Client: Here is the target, a WXG100 family type VII secretion target from Eubacteriales: MKSSAEIRFDFQNARLQADRLEALADKIDSQVTDKMEDTAQQLHAAWTGDSANRFIAKHDDLRQQVRQSSRELRSIADEIRRIARRVYDAEMEALRIIAQRSSGGGGGGGGGR

And the starting minibinder: MSDAEEKAEKILKILKKQYEFLEELKEFLEEIVKEMKSSSDSSESSAIERLKELIELLEEIEEELEEAFEETKKAIKNFR

A model of the two together, with the target as the first chain:
């Protein structure tokens, strides 16, 4: 059984990791997509021919997929936060109930948890 | 909690998918650099330098994501 200190630590650690993932999503959205856009302009200016056209077209397609990747990372960070809150609340409530049953002197056969 | 367990597994799968996508993107950009160096139409070093900078940025992000993945796996172990 986790102590309240362990429950709080686990909650804070999960939120820390969500913050890290969101920072990575921000970096992808601001740095990778911007640099890909700049790179695409440089490629159009510097590289011609059938091979260049094929590669630049795929580069543009992948640039759109990068934006989706950033959105998915943000969604995951938010989901981690939501689940971590629900787990924290549930674990703290379980501790509160166990403490009340112990102090209240209820049924005596409380096992099974 | 069973909803939490299902979502924990999905979280890890999606994170791995993102790492694999970034690796695929990096490999593609490396192909562009190789193709431009072998083509007489594209000896412009400025464009190649921008590609190399982007590749380095992706390598940095991949390392950060890999570390975040391992720490996230530990952090959500208790969701199950």
């Amino acid at each position: 059984m986790k102590s309240s200190a362990e429950i709080r630590f686990d909650f804070q650690n999960a939120r820390l990791q969500a913050d890290r993932l969101e920072a990575l999503a921000d970096k992808i959205d601001s740095q990778v997509t911007d640099k890909m856009e700049d790179t695409a302009q440089q490629l159009h200016a510097a590289w011609t021919g059938d091979s260049a056209n094929r590669f630049i077209a795929k580069h543009d397609d992948l640039r759109q997929q990068v934006r989706q990747s950033s959105r998915e990372l943000r969604s995951i960070a938010d989901e981690i936060r939501r689940i971590a809150r629900r787990v924290y609340d549930a674990e703290m409530e379980a501790l509160r109930i166990i403490a009340q049953r112990s102090s209240g002197g209820g049924g005596g056969g409380g096992g099974g948890r | 909690m069973s909803d939490a367990e299902e979502k924990a597994e999905k979280i890890l799968k999606i994170l791995k998918k993102q790492y694999e996508f970034l690796e695929e993107l990096k490999e593609f950009l490396e192909e562009i650099v190789k193709e431009m160096k072998s083509s007489s139409d594209s000896s412009e070093s400025s464009a190649i330098e921008r590609l190399k900078e982007l590749i380095e940025l992706l390598e940095e992000i991949e390392e950060e994501l890999e570390e975040a993945f391992e720490e996230t796996k530990k952090a959500i172990k208790n969701f199950r």

How does it sit?

Consultant: All structures and outcomes here are computed, with no experiment behind them. The binder lays two helices along the helical target. On the first, I11 and L15 meet target I76, F28 meets target F55 and L62, and I32 and M36 reach target W47. The second runs back along target M36, V32 and L24, leading to F79 against target V87.

Client: What does the first round, I14L + S39F, do?

Consultant: Predicted affinity falls sharply. Originally, binder I14 touches target I76 and binder S39 grazes target W47. The variant cannot be placed reliably, so contacts offer no explanation.

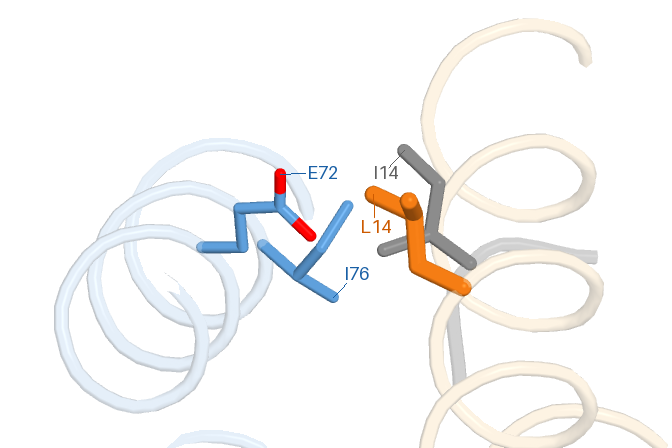
I14L overlaid on the starting pose, with the old side chain gray, the new one orange, and target E72 and I76 blue. Dashes in these pictures mark polar contacts in a single prediction; the text counts only contacts that most of the models share.

Client: And L54P + L65F, in the second helix?

Consultant: The modelled interaction gets weaker. Proline keeps L54's contact with target K35 but loses V32 and M36, while binder F65 holds target L24 and adds L73. Proline, which disrupts helices, is the likelier cause.

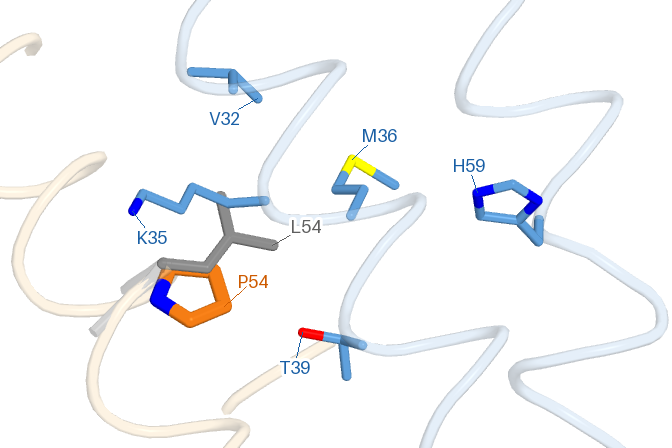
L54P beside target V32, K35 and M36.

Client: What about E64Q + E71V?

Consultant: That design is predicted to bind far more weakly. Neutral glutamine loses E64's salt bridge to target K27. Binder V71 still meets target Q17, but binder A75 leaves target N13 and A14. Either swap could be responsible.

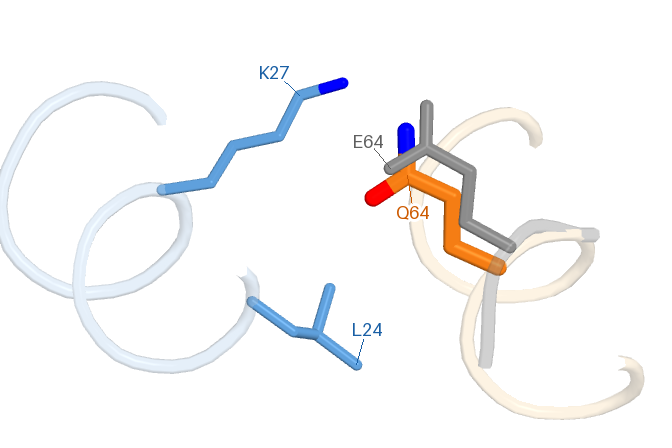
E64Q with target L24 and K27.

Client: How does I32M + E44L fare?

Consultant: Predicted affinity rises, and this becomes the baseline. The longer, flexible methionine keeps target W47 and F55 and also reaches L43 and H59. Binder L44 keeps target A46 and adds W47. Fuller coverage of this greasy patch probably outweighs the salt bridges lost to target E72 and D38, though neither swap is tested alone.

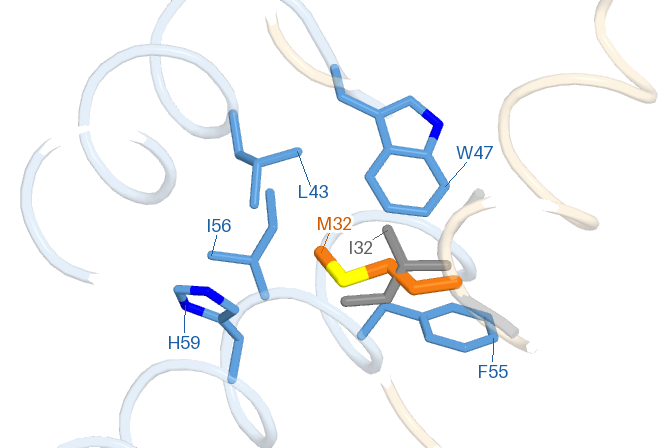
I32M among target L43, W47, F55 and H59.

Client: On that baseline, what about E35Q + A68D?

Consultant: Predicted affinity holds about level, so neither swap is kept. Binder Q35 stays against target W47 and F55 but loses the hydrogen bond to S51, while binder D68 turns a contact with target R20 into a salt bridge. The effects may cancel.

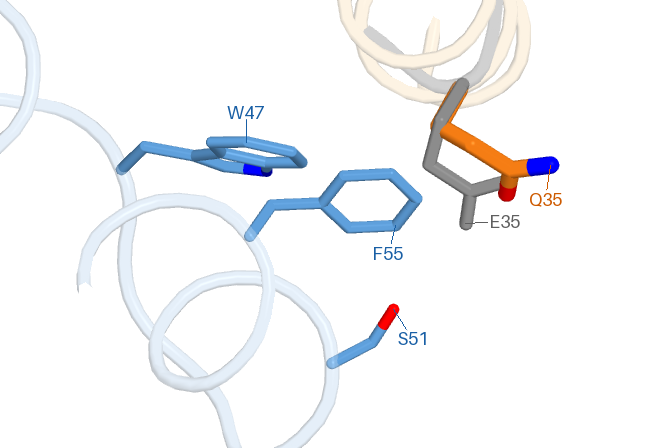
E35Q near target W47, S51 and F55.

Client: And K7R + I11V, early in the first helix?

Consultant: The modelled interaction is essentially unchanged. Arginine pairs with target E79 but also approaches the positive R82 and R86, perhaps offsetting the attraction. Valine covers target I76, E79 and I80, as isoleucine does.

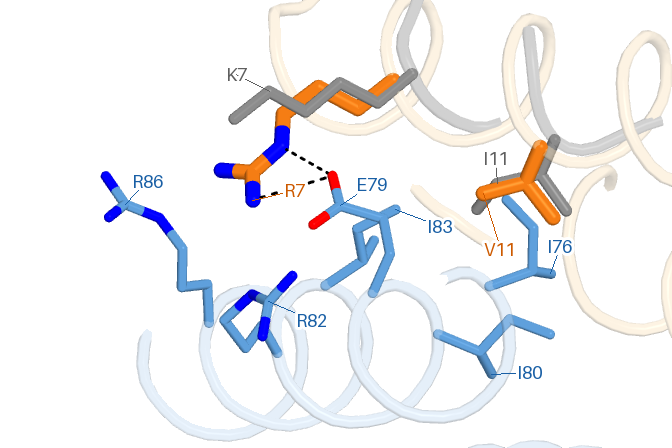
K7R and I11V facing target I76, E79, I80, R82 and R86.

Client: What happens with K7M + A75F?

Consultant: Predicted affinity decreases. Methionine retains the contact with target I83, while phenylalanine keeps target A14 and trades N13 for Q17. The ring may be too bulky there, or the lysine's charge may matter; the contacts don't settle it.

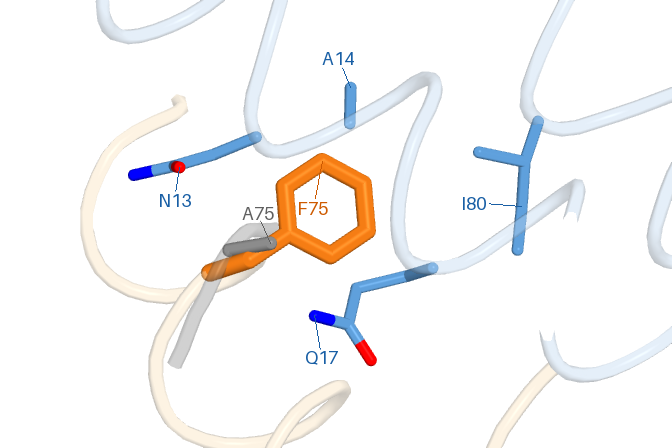
A75F beside target N13, A14 and Q17.

Client: How about K17A + E31G?

Consultant: It is predicted to bind about as tightly as the baseline. Binder K17 and E31 only brush target E72 and F55, respectively, so trimming them probably removes little.

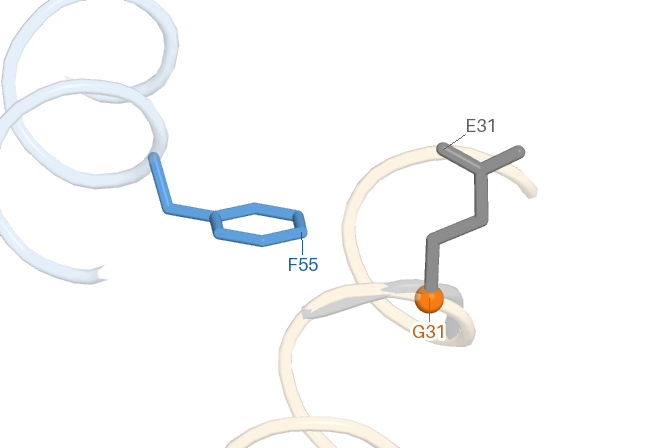
E31G next to target F55.

Client: And K17R + N78E?

Consultant: Predicted affinity hardly moves. Binder R17 finds no lasting partner. In the binder's tail, E78 comes closer to the target than asparagine does, forming a salt bridge with target K2, but repulsion from target D10 may offset that.

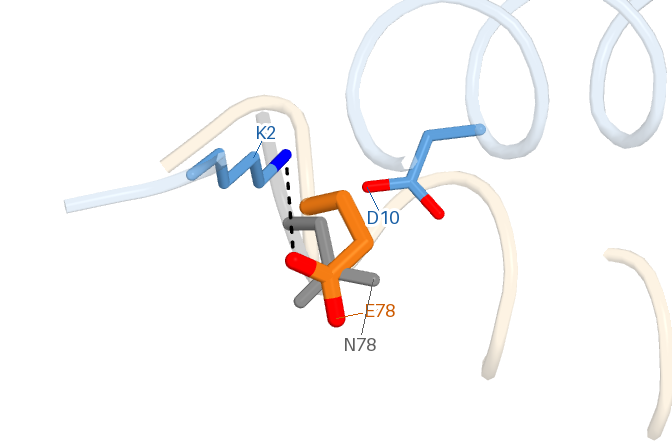
N78E with target K2 and D10.

Client: What does the round with L25K + F79V show?

Consultant: The modelled interaction gets much weaker. Lysine loses L25's contact with target M36 and brings charge to a hydrophobic site, though it hydrogen-bonds to target Q65. The small valine keeps target V87 but loses I83 and A84. Both plausibly hurt, and binder E64 also loses its bridge to target K27.

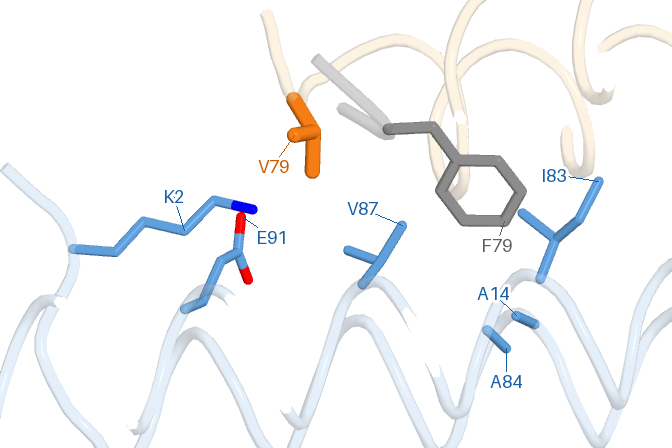
F79V near target I83, A84 and V87.

Client: And K17E + F79L?

Consultant: Predicted affinity stays about the same. Binder E17 makes no stable contact. Leucine keeps target A84 and V87 and trades I83 for D10, suggesting that binder position 79 can manage without a ring if enough hydrophobic bulk remains.

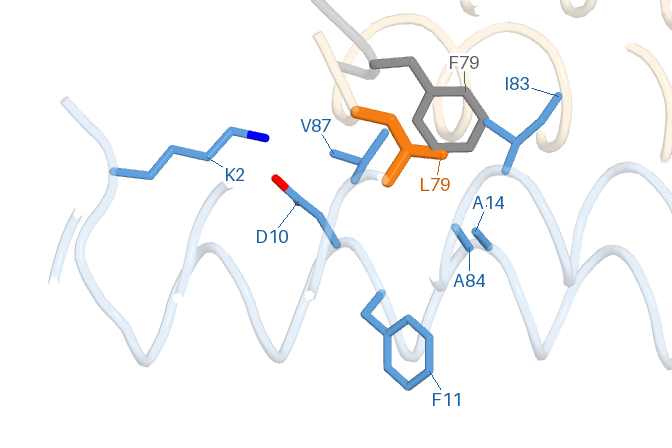
F79L among target D10, I83, A84 and V87.

Client: What about I14Y + F28D?

Consultant: This is expected to be a much weaker binder. Tyrosine still meets target I76. Aspartate forms a salt bridge with target K58 but gives up the ring's contacts with target F55, H59 and L62, probably a poor exchange. Nearby, binder L25 loses target M36, and binder M32 loses target L43.

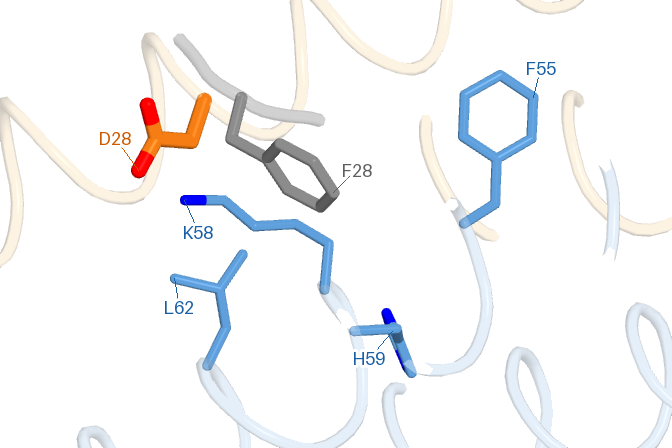
F28D facing target F55, K58, H59 and L62.

Client: How does F28L + E71Q compare with the baseline?

Consultant: Predicted affinity falls steeply. Leucine touches the same target residues as F28, while glutamine only skims target Q17, and binder L15 loses target I76. The contacts don't fully explain so large a drop. Leucine may fill the site less well, or binder E71 may matter more than it appears to.

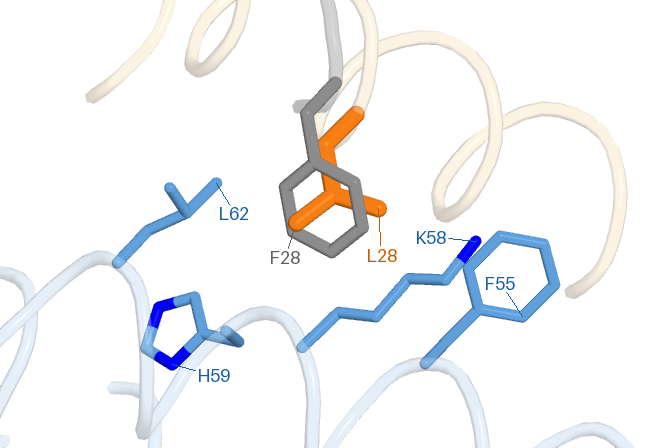
F28L facing target F55, K58, H59 and L62.

Client: And E35W + N78E?

Consultant: The design is predicted to bind more weakly. Tryptophan lies against target W47, S51 and F55 without glutamate's hydrogen bond, and binder E78 again sits by target K2 and D10. Since N78E is tolerated alongside K17R, suspicion falls on tryptophan, perhaps for its bulk, as the E35Q variant loses the same bond without evident cost.

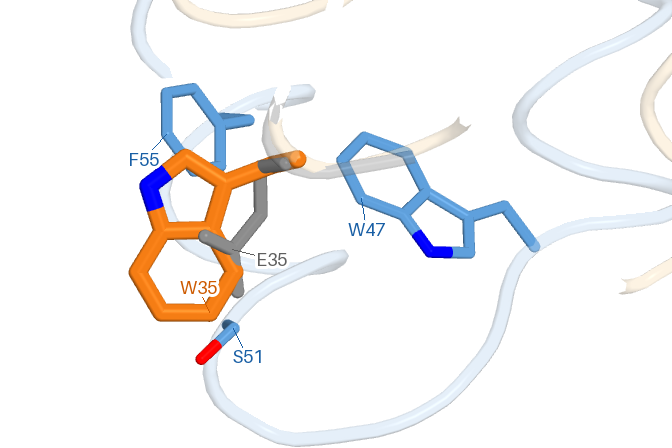
E35W beside target W47, S51 and F55.

Client: What comes of L22Y + R50S?

Consultant: Predicted affinity increases, making this the new baseline. Binder L22 has no consistent partner, whereas tyrosine reaches target I28 and hydrogen-bonds to S69. Binder R50 only grazes target T39 and Q42, whereas the compact serine hydrogen-bonds to target K35 and T39. Either or both may help by engaging an underused position.

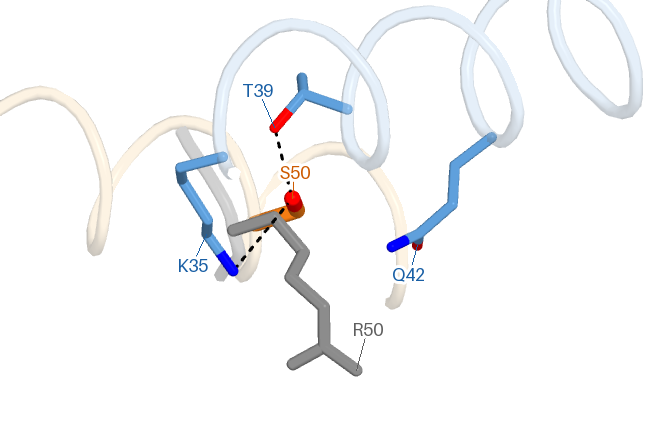
R50S with target K35, T39 and Q42.

Client: From there, what about I14G + L15I?

Consultant: The modelled interaction is about as strong, so the baseline stands. Isoleucine preserves the contacts with target L21 and I76, while glycine leaves target E72 and scarcely reaches I76. Binder I14 thus looks dispensable here, which hints that the earlier losses involving it come from the partner swaps or from ill-fitting replacements.

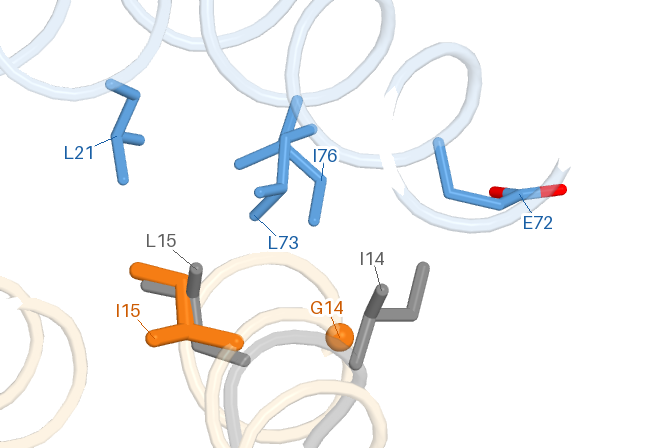
I14G and L15I near target L21, E72 and I76.

Client: Which design comes out best overall?

Consultant: The one carrying I32M + E44L + L22Y + R50S, which has a confidently modelled interface and is predicted to bind far more tightly than the start: MSDAEEKAEKILKILKKQYEFYEELKEFLEEMVKEMKSSSDSSLSSAIESLKELIELLEEIEEELEEAFEETKKAIKNFR

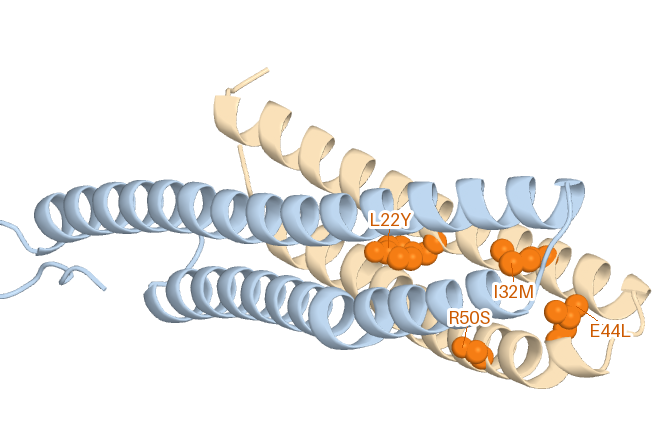
The final complex, with the target pale blue, the binder pale orange and the changed side chains as orange spheres.

Client: So what does this target want from a binder?

Consultant: The predictions favor a long hydrophobic seam with polar edges, although paired swaps leave individual credit uncertain. On the binder, that means a flexible M32 and a nonpolar L44 around target W47, an aromatic F28 by target F55, leucines at 25 and 54 against target M36, and phenylalanine or leucine at 79.

They also favor hydroxyl groups at binder positions 22 and 50, bonding to target S69 and T39, and keeping glutamates at 64 and 71, by target K27 and Q17. Binder positions 17 and 31 appear forgiving. The changes to avoid are charge at 25 or 28, a smaller side chain at 28, proline at 54, and large rings at 35 or 75.